# Designing a nanobody against RuvC

The target is RuvC from an Omnitrophica bacterium, an endonuclease that cuts Holliday junctions in DNA. The site combines an edge of its β-sheet, a neighbouring helix and a lysine-bearing loop.

Target sequence: MRILGVDPGLGITGYGVIEAGAGRFKLLEAGIVKSSSRHTLAQRLTSLYRGIRDVVREYRPTDLILEKLYSHYRHQMTAIAMAHARGVIALTAGEFPRLRLVSYSAKRIKKALTGNGNASKMQVQRTVQGILRLKKLPAPADVSDALALAIAHAYITRANRNREEG

Starting nanobody: QVKLQQSGGGLVQPGGSLRLSCAASESIRFILRMGWYRQAPGNQRELVATIFFRSEPEYADSVKGRFTISRDNAKNTVYLQMNNLEPGDTAVYYCNLNYPVSPDDDYDYWGQGTQVTVSS

Here is the predicted structure of the unmutated complex.
């Protein structure tokens, strides 16, 4: 099972691709898609689209994972930029008939990874590090956040399958 | 540990071309960012070209249209193609790789530097 986690942002979008199977996770690729604030919105969104599309084309994941948006955003311009980035990522998933777009709340992700829906960001990052057997935390934090989404999805889907088997 | 070995510099006439190479001892498929910097005597090191993996390249205004950053994943090598060279391009050029998931104790790696001299 190959999973793509995406942590969206107009200037920086984190992504991570994992292979999940046999109770283990293999990191296939992790990084960011970056665009310059000197470019137009259209140019920035095009760069994001191409970056994520190329990851999907190369690894052919079955699931693309996003974190749910919340309405308690303090800065309207940041919320708008995030919504643009998420729209482009959703469009990218729509181009691939076998790619399912899935969203989880931050609390659900934290609970799936740590057992605690109120876990700190550092606890989540340390958990990702341990699960993937990494010497150091992934950097920047956007990478760790994207990997957390992918791993959480693998745990959630494994638990759902176990409940469905009788 | 990741080691970077640079090559390809030298002396060239104005209007000429050079291709700088930066060979990594580890895979570059998992790099976060690659970049080329330069430093002339008495000056600060300046960014020439950079690319985040899966992103479009960015260039300093002074080299835009003349320089091209690229890579060959199979050879673990990053390149800087420099065309229409000018005397102002004379400097020591450094490659830089940054990994989002470190293969050893560091995230950031520098080559040894390569002299490029453009003289009339």
């Amino acid at each position: 099972m190959r999973i793509l986690g995406v942590d969206p942002g107009l200037g920086i979008t984190g992504y991570g691709v994992i292979e999940a199977g046999a109770g283990r996770f293999k990191l296939l690729e992790a990084g960011i898609v970056k665009s310059s604030s000197r470019h137009t919105l259209a140019q920035r969104l095009t760069s994001l689209y191409r970056g994520i599309r190329d990851v999907v084309r190369e690894y052919r994941p079955t699931d693309l994972i996003l974190e749910k948006l919340y309405s308690h955003y303090r800065h309207q311009m940041t919320a708008i930029a995030m919504a643009h980035a998420r729209g482009v990522i959703a469009l990218t998933a729509g181009e691939f008939p076998r790619l399912r777009l899935v969203s989880y709340s931050a609390k659900r992700i934290k609970k799936a990874l740590t057992g605690n829906g109120n876990a700190s960001k550092m606890q989540v990052q340390r958990t990702v590090q341990g699960i993937l057997r990494l010497k150091k935390l992934p950097a920047p934090a956007d990478v760790s956040d994207a990997l957390a989404l992918a791993i959480a999805h693998a745990y959630i889907t494994r638990a759902n399958r176990n409940r469905e088997e009788g | 540990q990741v080691k970077l070995q640079q090559s390809g510099g030298g002396l060239v006439q104005p209007g000429g071309s050079l291709r700088l190479s930066c060979a990594a001892s580890e895979s570059i498929r998992f790099i976060l960012r690659m970049g080329w910097y330069r430093q002339a005597p008495g000056n600060q090191r300046e960014l020439v070209a950079t690319i985040f993996f899966r992103s479009e390249p960015e260039y300093a205004d002074s080299v835009k249209g003349r320089f091209t950053i690229s890579r060959d994943n199979a050879k673990n090598t990053v390149y800087l193609q420099m065309n229409n060279l000018e005397p102002g391009d004379t400097a020591v050029y450094y490659c830089n790789l940054n990994y989002p998931v470190s293969p050893d104790d560091d995230y950031d790696y520098w080559g040894q530097g390569t002299q490029v001299t453009v003289s009339s």

Numbering runs sequentially along each chain, without an antibody scheme. Changed residues always belong to the binder, and their contact partners to the target. Every structure and binding outcome here is a computer prediction, not a measurement.

## Step 1

Q: Asp106 in CDR3 only grazes target Lys136. What does Asp106→Thr do?

A: The predicted effect is neutral, and the starting design stays the running best. Threonine also grazes Lys136, so the charge here seems to matter little.

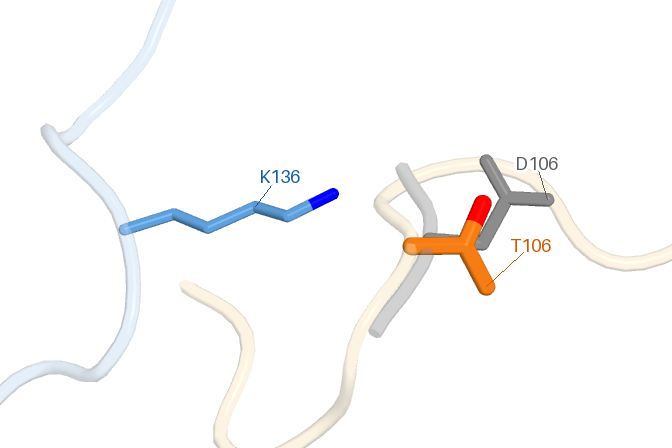
Asp106→Thr near Lys136, with the old side chain gray, the new one orange and target residues blue. These views use one predicted model apiece and draw its polar contacts as dashes; some don't hold up in repeat predictions, and the text doesn't count them.

## Step 2

Q: Tyr107 in CDR3 rests against Lys136 and Ala139 and hydrogen-bonds to the Leu137 backbone. How does Tyr107→Trp fare?

A: It scores below the running best, with no reliable placement on the target. Tryptophan is bulkier and lacks the hydroxyl, so it may fit this loop poorly.

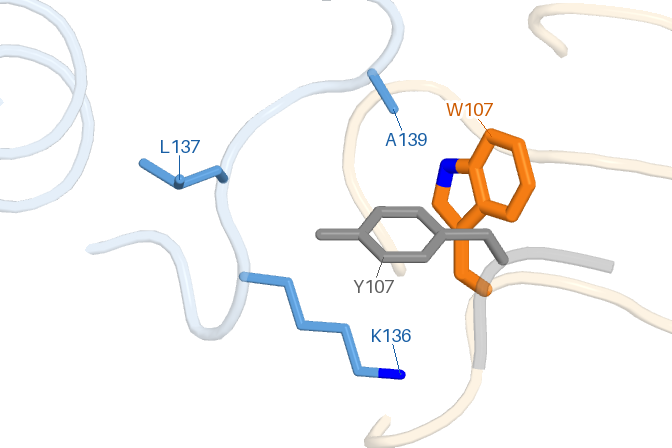
Tyr107→Trp with target Lys136, Leu137 and Ala139.

## Step 3

Q: Phe53 in CDR2 lies against Glu29. What follows from Phe53→Val?

A: The design scores level with the running best and is not kept. Valine makes no lasting contact, suggesting that the ring gains little from its acidic neighbour.

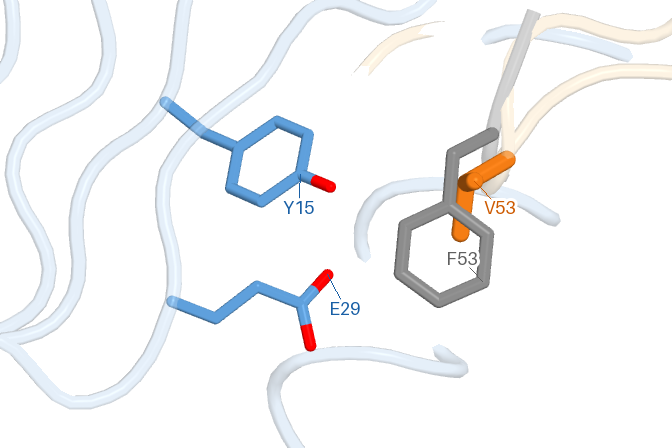
Phe53→Val with target Tyr15 and Glu29.

## Step 4

Q: Arg29 in CDR1 forms a salt bridge with target Glu58, while Phe53 touches target Glu29. What about Arg29→Leu/Phe53→Pro?

A: The modelled interaction gets much weaker, and the binder's position becomes uncertain. Losing the charge or bending CDR2 with proline could each be responsible.

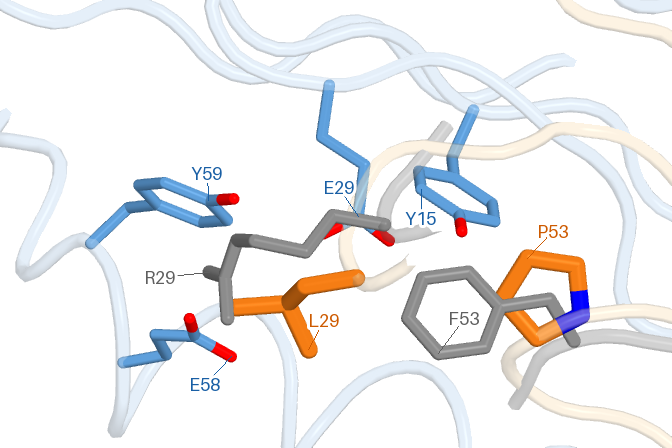
Arg29→Leu/Phe53→Pro with target Tyr15, Glu29, Glu58 and Tyr59.

## Step 5

Q: Arg54 in CDR2 contacts Tyr15 and Val55 and forms salt bridges with Glu29 and Glu58. What does Arg54→Pro do?

A: The predicted effect is strongly negative, and no dependable complex emerges. Proline offers neither reach nor charge, probably leaving both glutamates without this partner.

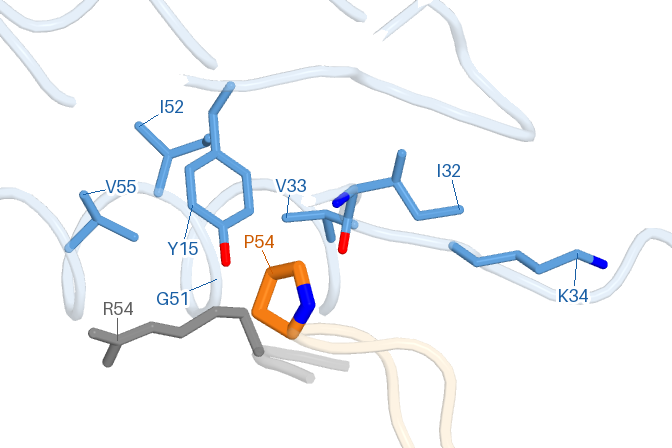
Arg54→Pro laid onto the earlier design's pose, with target Tyr15, Val33 and Val55.

## Step 6

Q: Phe52 in CDR2 leans on Ile32 and Lys34. How does Phe52→Thr compare?

A: It scores far below the running best and cannot be placed reliably. Threonine is probably too small to cover the isoleucine and the lysine's carbon chain.

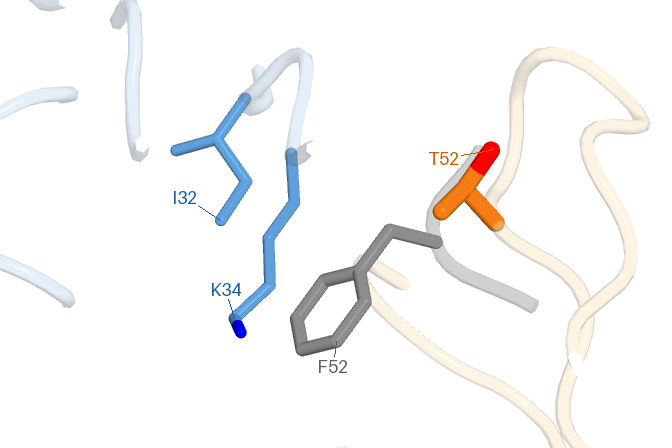
Phe52→Thr laid onto the earlier design's pose, with target Ile32 and Lys34.

## Step 7

Q: In CDR3, Asp105 has a backbone hydrogen bond with Lys136, and Tyr107 touches Lys136, Leu137 and Ala139. What follows from Asp105→Arg/Tyr107→Lys?

A: The modelled interaction gets much weaker, with no settled arrangement. New positive charges beside target Lys135 and Lys136 may be repelled, though losing the ring could also explain it.

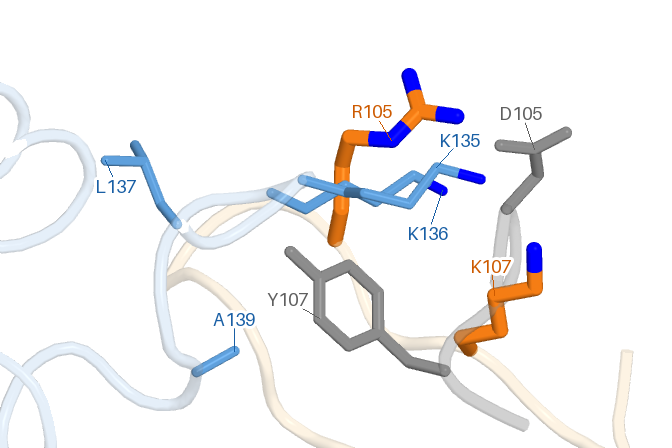
Asp105→Arg/Tyr107→Lys laid onto the earlier design's pose, with target Lys135, Lys136, Leu137 and Ala139.

## Step 8

Q: Phe52 covers Ile32 and Lys34, while Pro103 in CDR3 has no regular partner. What does Phe52→Tyr/Pro103→Arg do?

A: The predicted effect is positive, and this becomes the running best. Tyr52 keeps both contacts, while Arg103 touches Leu134 and hydrogen-bonds to the Leu132 backbone. Binder Pro100 gains Ala30, and binder Ser102 pairs backbones with Lys135, although framework Lys64 now sits near the like-charged Arg38. A better-seated CDR3 is plausible, but neither change is tested alone.

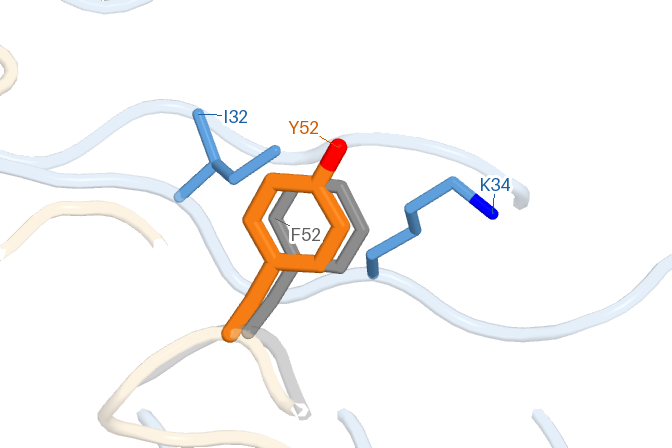
Phe52→Tyr with target Ile32 and Lys34.

## Step 9

Q: Arg54 lies against Tyr15 and Val55 and pairs with two glutamates. How does Arg54→Tyr fare?

A: It scores far below the running best, without a trustworthy pose. Tyrosine has bulk but cannot form salt bridges, which suggests that size alone is insufficient.

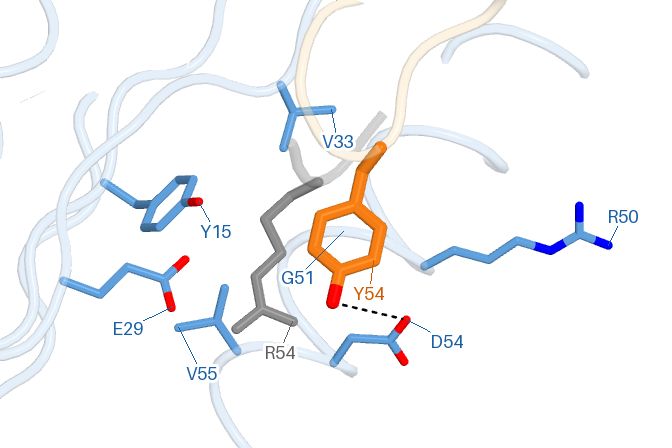
Arg54→Tyr with target Tyr15, Glu29, Asp54 and Val55.

## Step 10

Q: Phe53 rests on Glu29. What follows from Phe53→Lys?

A: The modelled interaction gets stronger, and Lys53 joins the running best. It keeps the contact and adds a salt bridge to Glu29, probably suiting that acid better than phenylalanine or valine. The gain comes despite binder Arg29 losing its salt bridge and Arg103 its hydrogen bond.

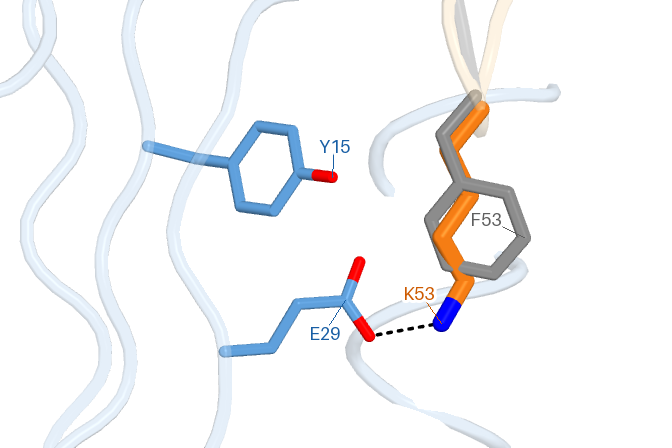
Phe53→Lys with target Tyr15 and Glu29.

## Step 11

Q: Leu32 in CDR1 sits against target Gly31, Ile32 and Pro140. What does Leu32→Asn do?

A: The predicted effect is negative. Asparagine merely brushes Ala30, Gly31 and Ile32, and its polar amide seems ill suited to this nonpolar patch.

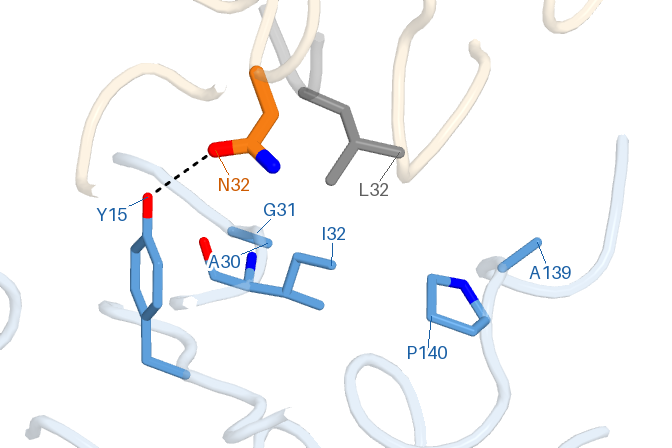
Leu32→Asn with target Ala30, Gly31, Ile32 and Pro140.

## Step 12

Q: Tyr52 covers Ile32 and Lys34, and the side chain of Ser102 in CDR3 skims Leu134 and Lys135. How does Tyr52→Glu/Ser102→Lys compare?

A: It scores far below the running best. Glu52 keeps only Ile32, and Lys102 just grazes Leu27. Binder Ser55 gains a hydrogen bond to the Ile32 backbone, but binder Leu32 loses Pro140, and Pro100 loses Ala30 and its backbone bond to Ala139. Either change might unseat the loops.

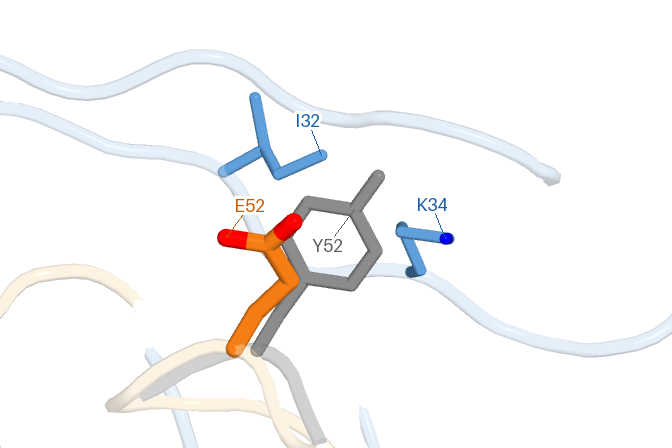
Tyr52→Glu with target Ile32 and Lys34.

## Step 13

Q: Leu32 meets Gly31, Ile32 and Pro140, and Tyr52 meets Ile32 and Lys34. What about Leu32→Phe/Tyr52→Ser?

A: The modelled interaction gets far weaker, and no convincing complex forms. Removing the ring at 52 may suffice, as in step 6, so phenylalanine at 32 cannot be judged separately.

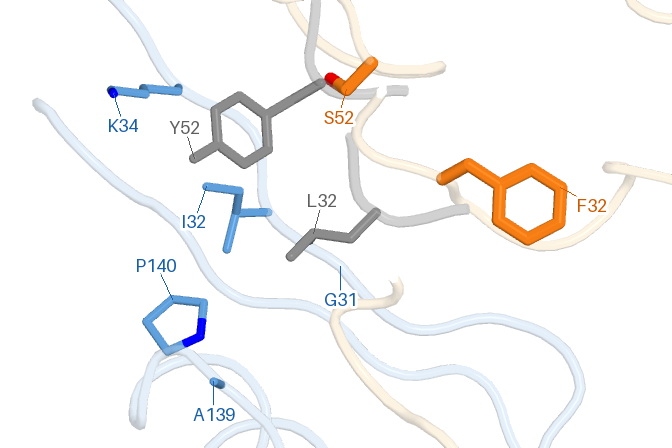
Leu32→Phe/Tyr52→Ser with target Gly31, Ile32, Lys34 and Pro140.

## Step 14

Q: Leu32 occupies the patch formed by Gly31, Ile32 and Pro140. What follows from Leu32→Lys?

A: The predicted effect is strongly negative. Lysine only skims Ala139 and Pro140. Binder Arg29 regains its salt bridge, but Pro100 loses Ala30 and Ala139, and Val101 loses Leu134. A charge on this nonpolar surface probably disturbs CDR3 as well.

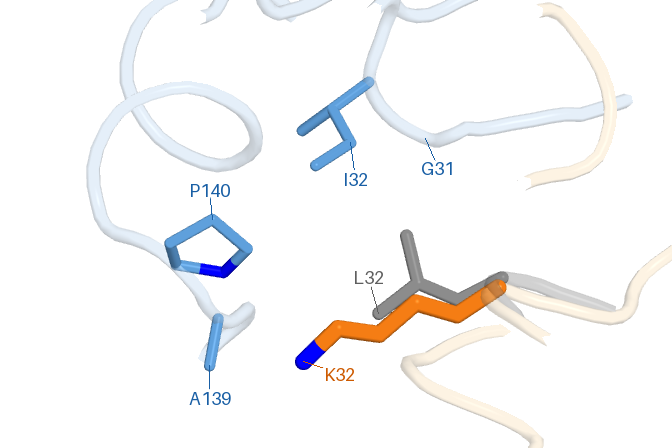
Leu32→Lys with target Gly31, Ile32, Ala139 and Pro140.

## Step 15

Q: Tyr52 lies on Ile32 and Lys34, while Arg54 reaches Tyr15, Val55, Glu29 and Glu58. What does Tyr52→Glu/Arg54→Leu do?

A: The design scores far below the running best, and its placement is unresolved. Both the ring and the paired charge disappear, and earlier steps suggest that either loss is costly.

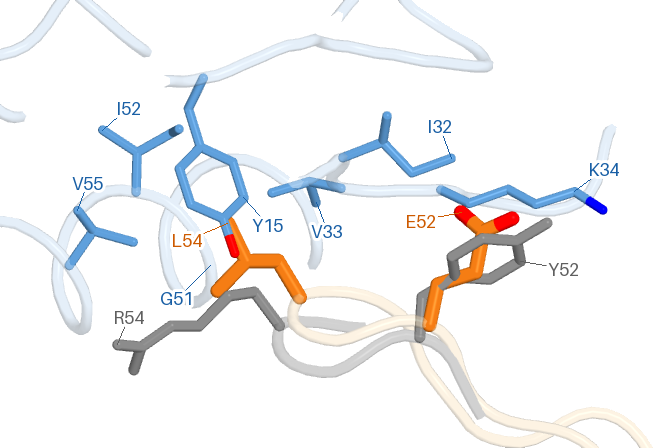
Tyr52→Glu/Arg54→Leu laid onto the earlier design's pose, with target Tyr15, Ile32, Lys34 and Val55.

## Step 16

Q: Tyr99 in CDR3 has no lasting contact with the target. How does Tyr99→Thr fare?

A: The modelled interaction gets much stronger, making this the running best. Thr99 has no steady partner either. Elsewhere, binder Phe30 gains Leu27, binder Glu58 meets Lys34, and Arg103 recovers its bond to the Leu132 backbone, while binder Leu32 loses Pro140. Direct contacts do not explain the gain; perhaps the smaller residue lets the loops settle differently.

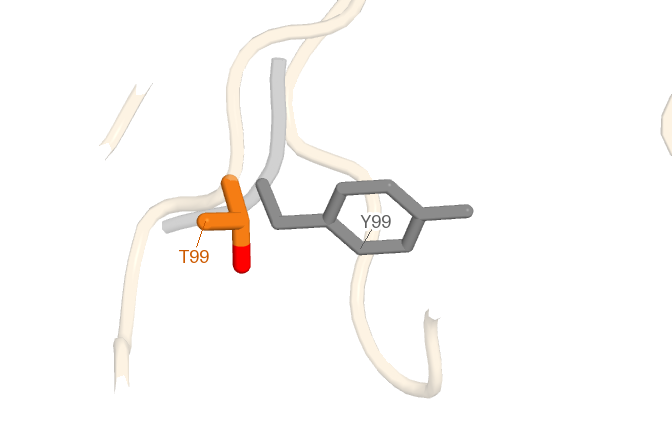
Tyr99→Thr, with no target residue close enough to be drawn.

## Step 17

Q: Val101 in CDR3 nestles among Leu27, Leu134 and Pro138. What follows from Val101→Ile?

A: The predicted effect is neutral, so valine stays. Isoleucine keeps all three contacts, but binder Phe30 loses Leu28, and Ser102 and Arg103 lose their hydrogen bonds. The extra carbon seems tolerated without benefit.

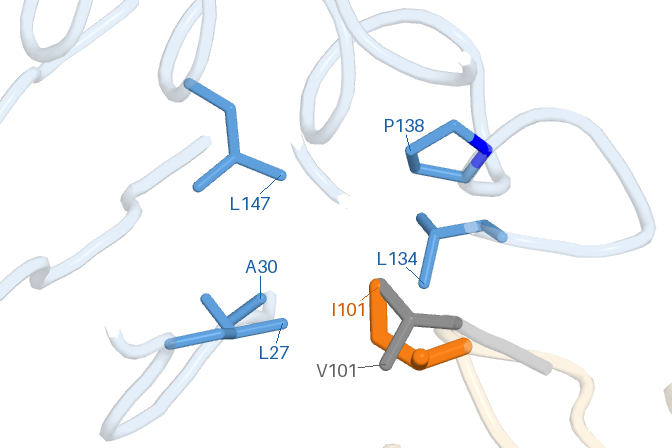
Val101→Ile with target Leu27, Ala30, Leu134, Pro138 and Leu147.

## What the predictions favor

The overall best comes from step 16 and carries Phe52→Tyr/Phe53→Lys/Tyr99→Thr/Pro103→Arg. It scores far above the start, with a confidently modelled interface.

Final nanobody: QVKLQQSGGGLVQPGGSLRLSCAASESIRFILRMGWYRQAPGNQRELVATIYKRSEPEYADSVKGRFTISRDNAKNTVYLQMNNLEPGDTAVYYCNLNTPVSRDDDYDYWGQGTQVTVSS

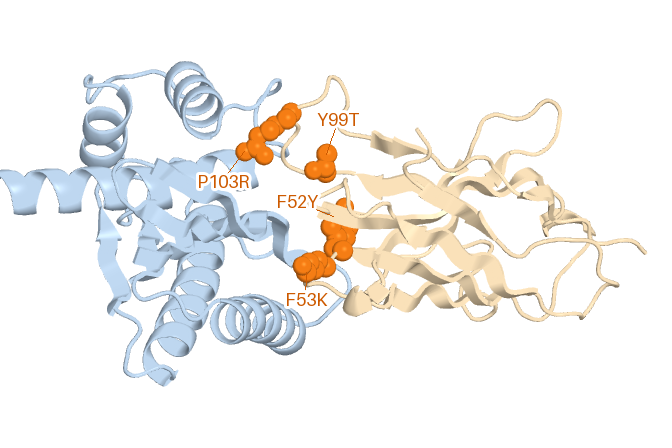
The final complex, with the target pale blue, the binder pale orange and side chains that differ from the start as orange spheres.

Along the target's sheet, the predictions favor nonpolar leucine at binder position 32 and an aromatic ring at 52, both against target Ile32. The acidic patch calls for positive charge: binder Arg54 pairs with target Glu29 and Glu58, and binder Lys53 adds a second partner for that Glu29.

In CDR3, they favor valine or isoleucine at 101 for the hydrophobic pocket, tyrosine at 107 against the target's loop, and threonine over tyrosine at 99. Binder Pro100, Ser102, Arg103 and Asp105 add hydrogen bonds along that loop, though their individual worth is untested.

The predictions argue against polar or charged residues at binder position 32, losing the ring at 52, replacing Arg54, tryptophan at 107, and positive charges placed together at 105 and 107.